Designing a minibinder for a Campylobacter DUF2249 protein

The target is a DUF2249 domain-containing protein from Campylobacter.

Target sequence: MDFFTDWQEFDAAGATVKFYKKSQGGVEYIGFDSRKCVPPEPMVNALVALNFVKDETKKVVMVNHKFPMGLIPKIESKFDIAREDLDGDAVKLTISLKPGAVNEGFDTDAKCHG

Starting binder sequence: MSRWVRRVDERLEEVLREAEEEDRGEIRALIRNWRRYGRKYDRALRRARREGTEAARRDVRRIYRLIYELFPDPLRDRGINLAEIMR

Modelled complex:
Amino acid sequence: MDFFTDWQEFDAAGATVKFYKKSQGGVEYIGFDSRKCVPPEPMVNALVALNFVKDETKKVVMVNHKFPMGLIPKIESKFDIAREDLDGDAVKLTISLKPGAVNEGFDTDAKCHG
Amino acid sequence: MSRWVRRVDERLEEVLREAEEEDRGEIRALIRNWRRYGRKYDRALRRARREGTEAARRDVRRIYRLIYELFPDPLRDRGINLAEIMR
């Protein structure tokens, strides 16, 4: 299943897969598909994507091979997470900043060149 | 090499030795990624000890936090509790 047909591709520093964006209803959605990634790449990509979300005008769409148990405790105090179950264990999450919350950002691999 | 980096590496090698063939590819990829981040951490730590600057210490803390963000889930999937090893 192709989740980002007709979305605009873009490069995101630190990401391990292609990212996509689409604007709808005054919101820019930033999407990526981690179903074929190897650990810890799904988390890397999620943190890269969430750094774009600084207010209500941006949201993240994450497609993953299973529910990302480690991500939720790290973000749920500041972000709302809408879950859609897909075939098998796969999930599609739509992640948005809670009203009044401030996203100060996440460390990513893009800042760590050794 | 930091003790906890080595302990996780050793536990992952044990997991690999006992793994079914279909799982070995993913476990090897996890080991490679663990070693890459472990080396980054160890280099940052050596630099901070040598230079003693706040910038170098911030880099150590950043890499430590990043490891703690990225690896608990994939390690737990393989029976390895990172928090216990680091305590």

Nothing here is measured in a lab: the structures and the effects of the mutations are all computed predictions.

1. Q: True or false: Tyr37Gln/Asp73Asn is predicted to boost the binder's affinity for the target. A: False; predicted affinity goes down. In the starting design, the first baseline, Tyr37 on binder helix 2 grazes target Val44 and Asp109, while Asp73 on helix 3 rests against target Met69. The mutant gives up an aromatic ring and a negative charge, and it cannot be placed reliably on the target. Either loss could be responsible. The baseline stays.

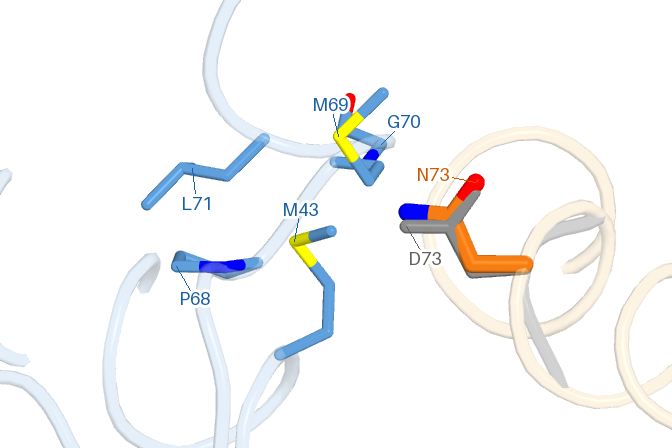
Asp73Asn, laid onto the baseline's pose near target Met69 and Gly70, with the old side chain gray, the new one orange and target residues blue. These views use one predicted model apiece and draw its polar contacts as dashes; some don't hold up in repeat predictions, and the text doesn't count them.

2. Q: Rate Leu30Glu/Arg43Ala as a modification to the binder's predicted binding. A: Harmful, most likely. On binder helix 2, Leu30 lightly touches target Pro39, and Arg43 has no consistent partner. The mutant finds no dependable binding position. A carboxylate may be a poor neighbor for the nonpolar proline ring, though the effect of losing the arginine cannot be separated out. Neither mutation is kept.

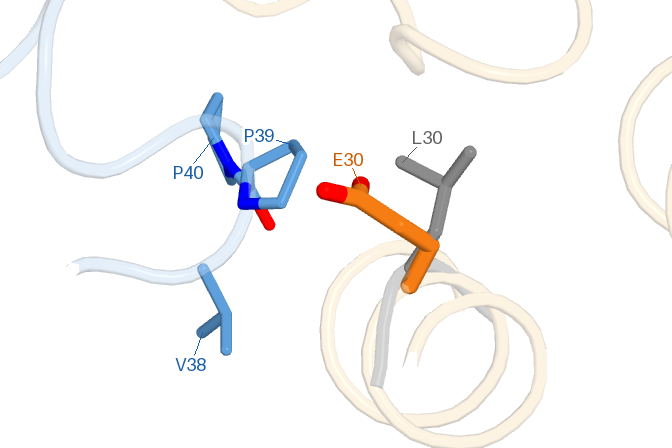
Leu30Glu, laid onto the baseline's pose beside target Val38, Pro39 and Pro40.

3. Q: Is the Glu26Phe/Leu30Met mutant predicted to bind the target more strongly? A: Yes, it appears to bind far more strongly in the prediction. On binder helix 2, Glu26 lies against target Pro39 alone, whereas Phe26 covers Val38 too. Met30 brushes both, where leucine reaches only Pro39. Elsewhere, binder Tyr37 settles onto target Pro40, and binder Arg62 gains a salt bridge to target Asp107. Better nonpolar coverage of this target loop is a plausible reason, but neither mutation can take the credit alone. This mutant becomes the baseline.

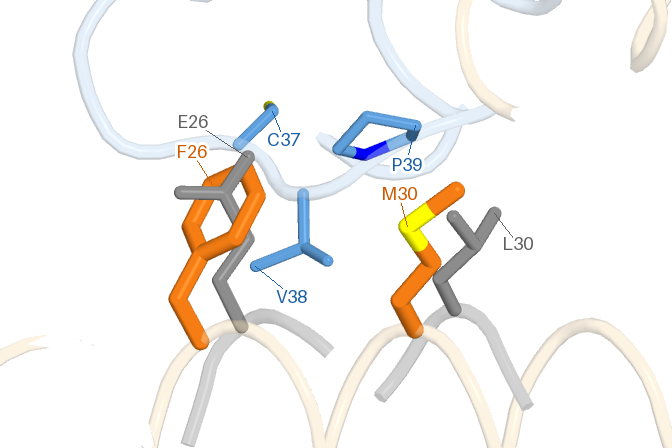
Glu26Phe/Leu30Met beside target Cys37, Val38 and Pro39.

4. Q: True or false: Tyr37Glu/Arg65Tyr would raise the binder's modelled affinity. A: False; modelled affinity drops sharply. Binder Tyr37 sits against target Pro40, while Arg65 on helix 3 holds no lasting contact in this baseline. The mutant has no trustworthy docked structure. Replacing a ring that lies on proline with a charged group is the more obvious suspect, although the mutation at 65 may contribute. Both are discarded.

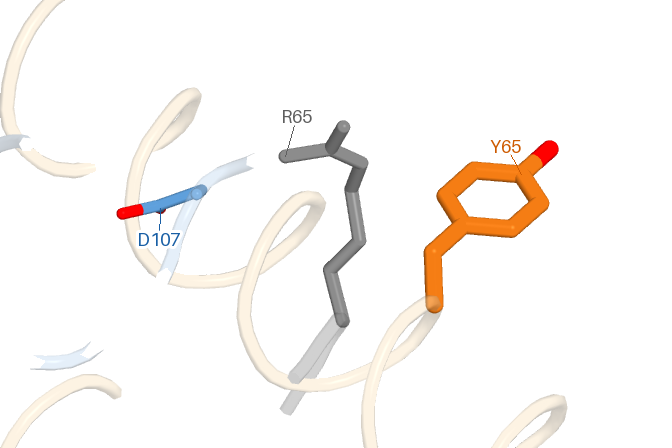
Arg65Tyr near target Asp107.

5. Q: How does Arg43Gly/Arg62Gln/Leu66Gln rate for predicted binding? A: Harmful, most likely. Gly43 loses the arginine's contact with target Gly114. On binder helix 3, Gln62 still lies against target Asp107, but a hydrogen bond replaces the salt bridge. Leu66 presses on target Asp109, whereas Gln66 only skims target Asp107, Thr108 and Asp109. Lost charge pairing, looser packing and a more flexible helix could each play a part. The baseline is unchanged.

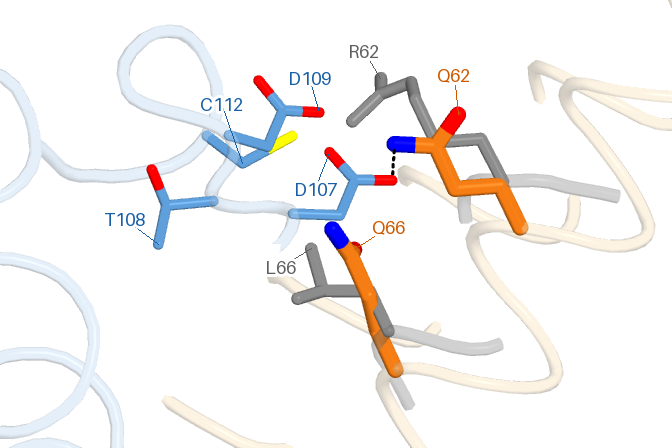
Arg62Gln/Leu66Gln near target Asp107, Thr108, Asp109 and Cys112.

6. Q: Is the Arg62Trp/Pro74Val mutant expected to bind more strongly? A: No, it is expected to bind far more weakly. In the baseline, binder Arg62 pairs with target Asp107, and binder Pro74 meets target Pro39. The mutant's placement is too uncertain to read contacts from. Tryptophan cannot form the salt bridge, and valine lacks proline's backbone constraint, so either mutation could disrupt the fit of helix 3. Neither carries forward.

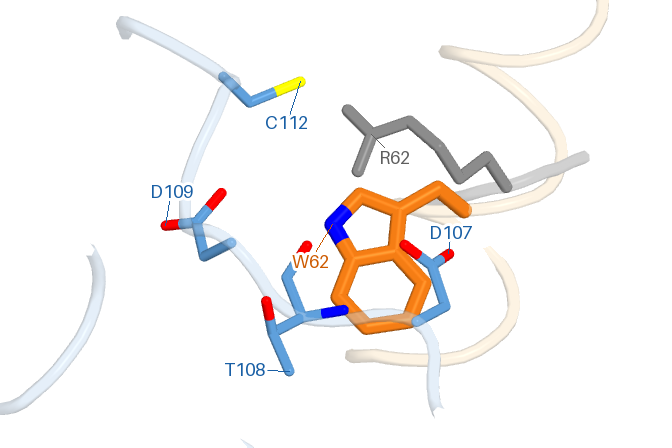
Arg62Trp, laid onto the baseline's pose near target Asp107, Thr108, Asp109 and Cys112.

7. Q: True or false: Phe71Val would boost the binder's computed affinity. A: False; computed affinity falls steeply. Phe71 on binder helix 3 rests on target Pro40, and with valine there no convincing complex emerges. Because the mutation is made alone, the loss belongs to this position. Aromatic rings pack well against proline, and short, branched valine probably cannot reach the same surface. Phe71 stays.

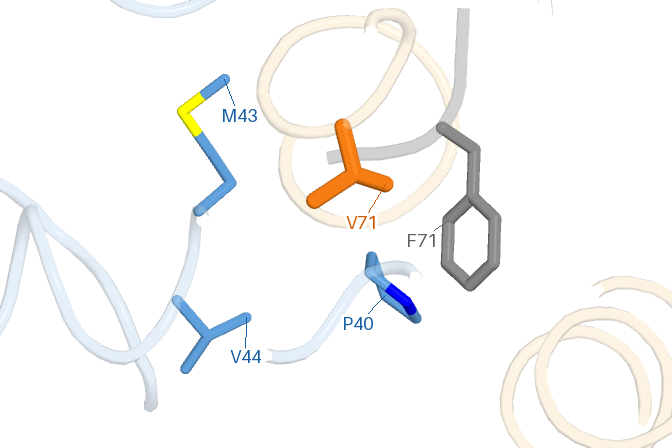
Phe71Val beside target Pro40, Met43 and Val44.

8. Q: Rate Tyr37Leu/Leu66Tyr/Leu70Gln for its effect on modelled binding. A: Very harmful, most likely. In the baseline, binder Tyr37 contacts target Pro40, binder Leu66 contacts target Asp109, and binder Leu70 nestles among target Pro40, Met43 and Val44. The mutant docks differently, and none of its new side chains keeps a stable contact. Polar glutamine seems ill suited to that greasy patch, but the other two mutations may share the blame. All are dropped.

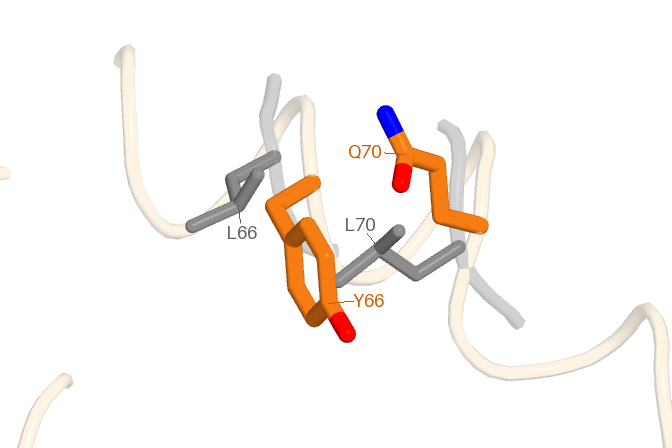
Leu66Tyr/Leu70Gln, with the baseline binder laid onto the mutant's pose and no target residue near enough to draw.

9. Q: Is the Ala29Gly mutant predicted to bind more strongly? A: Yes, its predicted binding is stronger. Ala29 on binder helix 2 leans on target Val38, which Gly29 hardly touches. One turn along, binder Asn33 gains a hydrogen bond to target Glu41. Glycine usually costs a helix some stability, but removing the methyl group here may let the helix sit more comfortably against the target loop. Gly29 joins the baseline.

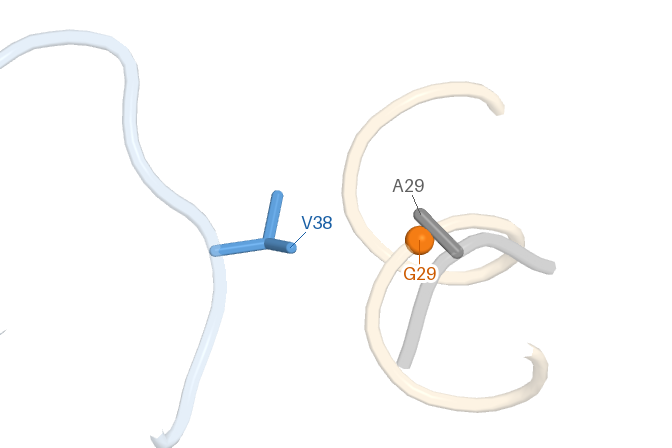
Ala29Gly beside target Val38.

10. Q: True or false: Phe26Glu/Ala55Glu would increase predicted affinity. A: False; predicted affinity stays about level. Binder Glu26 keeps the contact with target Pro39 but gives up Val38, and binder Tyr37 loses its packing against target Pro40. Position 55 on helix 3 has no regular target partner before or after. The lost contacts do not explain the level result. Phe26 seems dispensable in this setting, which cautions against crediting it with all of mutant 3's gain. The baseline keeps Phe26 and Ala55.

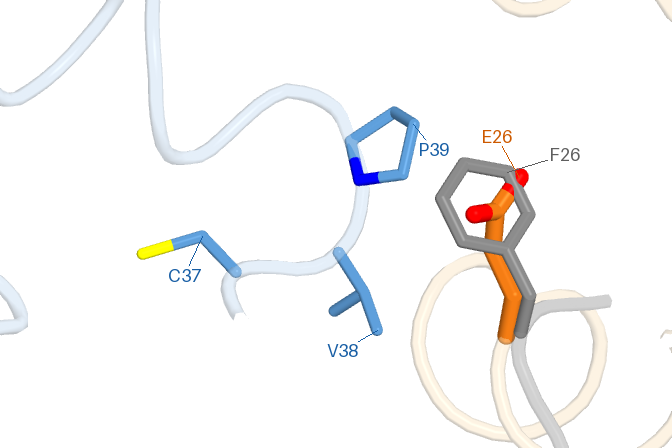
Phe26Glu beside target Cys37, Val38 and Pro39.

11. Q: Rate Arg36Met/Glu69Arg as a modification to computed binding. A: Neutral, most likely. Neither arginine nor methionine at binder position 36 engages the target steadily here. On helix 3, Glu69 forms a salt bridge with target Lys74, while Arg69 instead lies along target Leu47 and Lys74. Packing by arginine's long side chain may offset the lost charge pair. Neither mutation is adopted.

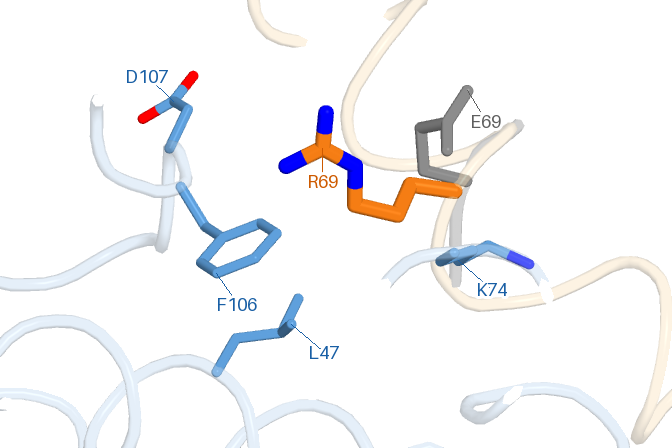
Glu69Arg near target Leu47, Lys74, Phe106 and Asp107.

12. Q: Is the Met30Phe/Glu69Asp/Leu70His mutant predicted to bind more tightly? A: No, it is predicted to bind much more weakly. All three binder positions keep their target partners: 30 lies on Pro39, 69 forms a salt bridge with Lys74, and 70 meets Pro40, Met43 and Val44. The contacts alone therefore do not explain the drop. Burying polar histidine in a nonpolar patch may be costly, echoing glutamine in mutant 8, but neither is tested alone. The baseline stands.

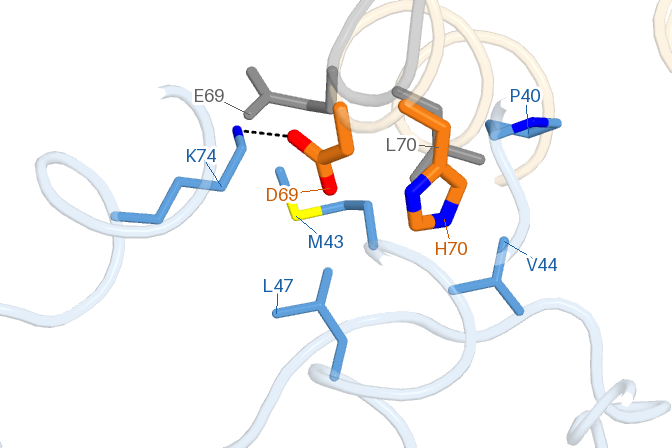
Glu69Asp/Leu70His near target Pro40, Met43, Val44, Leu47 and Lys74.

13. Q: True or false: Phe71Trp/Asp77Glu would boost modelled affinity. A: True, modelled affinity goes up. Both helix 3 mutations preserve their contacts: binder Trp71 rests on target Pro40, and binder Glu77 keeps the salt bridge to target Lys66. Binder Glu69 also gains a backbone hydrogen bond to target Lys74. The larger ring may cover the proline better, or the longer acid may reach its lysine more easily. Both enter the baseline.

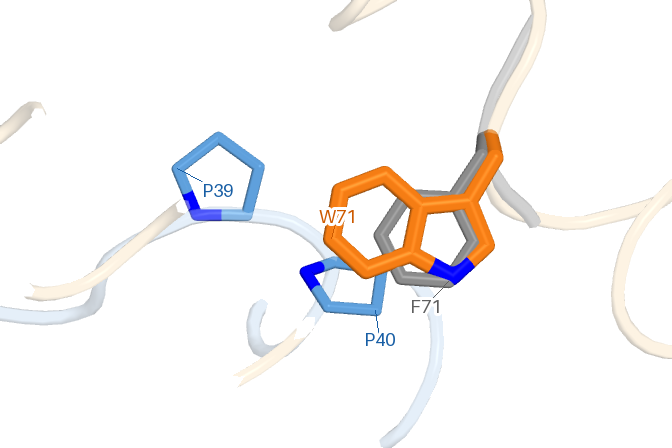
Phe71Trp beside target Pro39 and Pro40.

14. Q: How does Arg62His/Asp73His rate for expected binding? A: Very harmful, most likely. Binder Arg62 forms a salt bridge with target Asp107, and binder Asp73 just reaches target Gly70. Neither histidine holds a contact, the binder shifts, and its Glu69 stops packing against target Lys74. Shorter and mostly uncharged, histidine is probably a poor substitute for arginine. Mutants 5 and 6 fit that reading, though each also alters other positions. The baseline is retained.

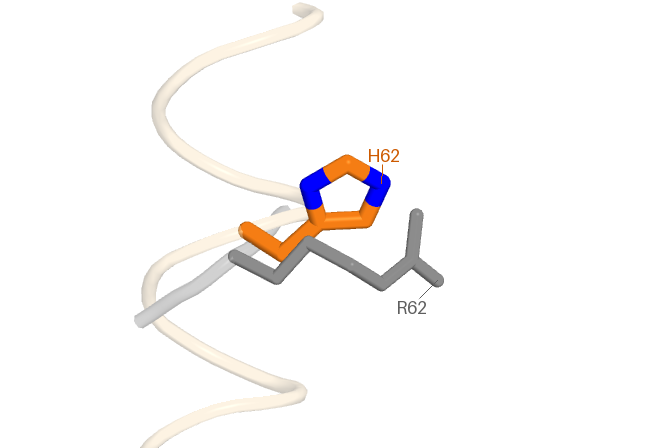
Arg62His, with the baseline binder laid onto the mutant's pose and no target residue near enough to draw.

15. Q: Is the Trp71Phe/Pro72Ser/Asp73Glu mutant predicted to bind more strongly? A: Yes, the prediction points to stronger binding. Binder Phe71 sits on target Pro40 as tryptophan does, and position 72 has no steady partner either way. Binder Glu73 lies against target Met69 and Gly70, where aspartate only grazes Gly70. Binder Leu66 picks up target Asp107, while binder Glu69 loses its backbone hydrogen bond. Glutamate's extra reach or the removal of proline's constraint may help, and tryptophan appears unnecessary. This mutant becomes the baseline.

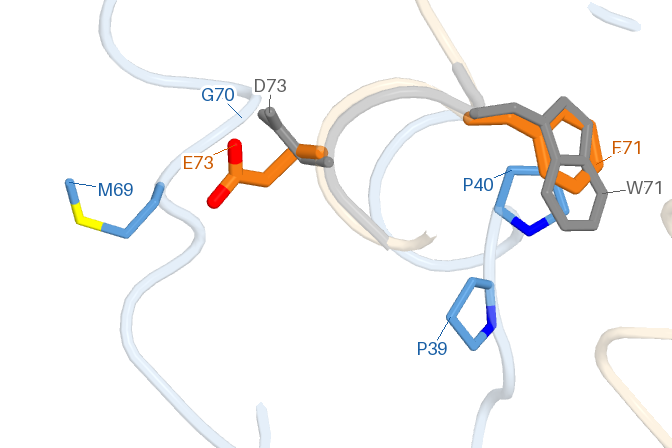
Trp71Phe/Asp73Glu near target Pro39, Pro40, Met69 and Gly70.

16. Q: True or false: Gly29Ala/Glu77Asp would raise computed affinity. A: False; computed affinity goes down. Binder Ala29 presses on target Val38 again, and binder Asn33 loses its hydrogen bond to target Glu41. Binder Asp77 still pairs with target Lys66, and binder Glu73 even gains hydrogen bonds to the backbone of target Met69 and Gly70. The result mirrors mutant 9, suggesting that the methyl group at 29 is a hindrance, though the shorter acid may also matter. Neither mutation is kept.

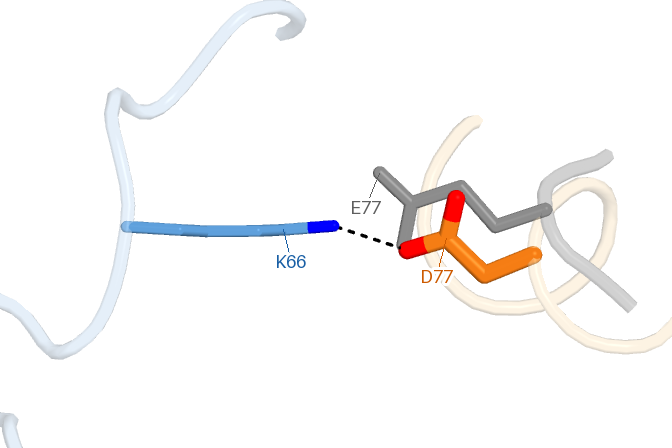
Glu77Asp beside target Lys66.

The best design overall is mutant 15, predicted to bind far better than the start. It carries Glu26Phe/Ala29Gly/Leu30Met/Pro72Ser/Asp73Glu/Asp77Glu.

Final binder sequence: MSRWVRRVDERLEEVLREAEEEDRGFIRGMIRNWRRYGRKYDRALRRARREGTEAARRDVRRIYRLIYELFSEPLRERGINLAEIMR

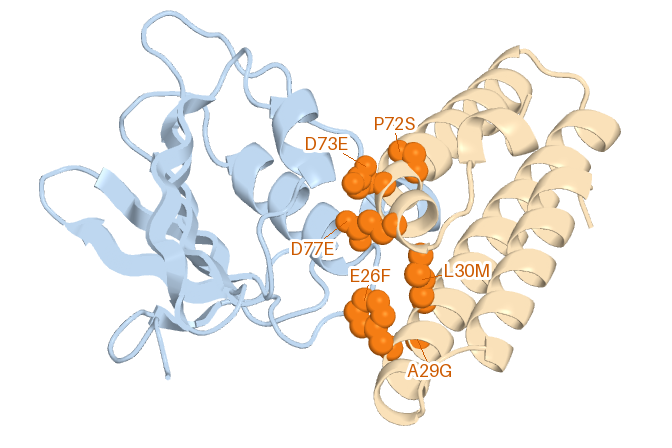
The whole final complex, with the target pale blue, the binder pale orange and side chains that differ from the start as orange spheres.

Against this target, the predictions favor nonpolar cover for its Val38, Pro39 and Pro40 loop and the adjoining Met43 and Val44. The clearest preferences on the binder are an aromatic ring at 71 and glycine at 29, which accompanies a hydrogen bond from binder Asn33 to target Glu41. Binder Leu70, Tyr37, Met30 and Pro74 complete this surface, though their support comes from combined mutations, and Phe26 appears replaceable.

Around that core, the predictions favor long, charged side chains: binder Arg62 opposite target Asp107, Glu77 opposite target Lys66, and Glu73 against target Met69 and Gly70. In the final model, binder Arg36 and Lys40 also pair with target Asp109, and binder Glu69 with target Lys74, although 36 and 69 tolerate a joint substitution. The predictions argue against shrinking binder position 71 to valine and, less directly, against putting polar residues at 70, adding an acid at 30, or giving up the ring at 37 or the arginine at 62.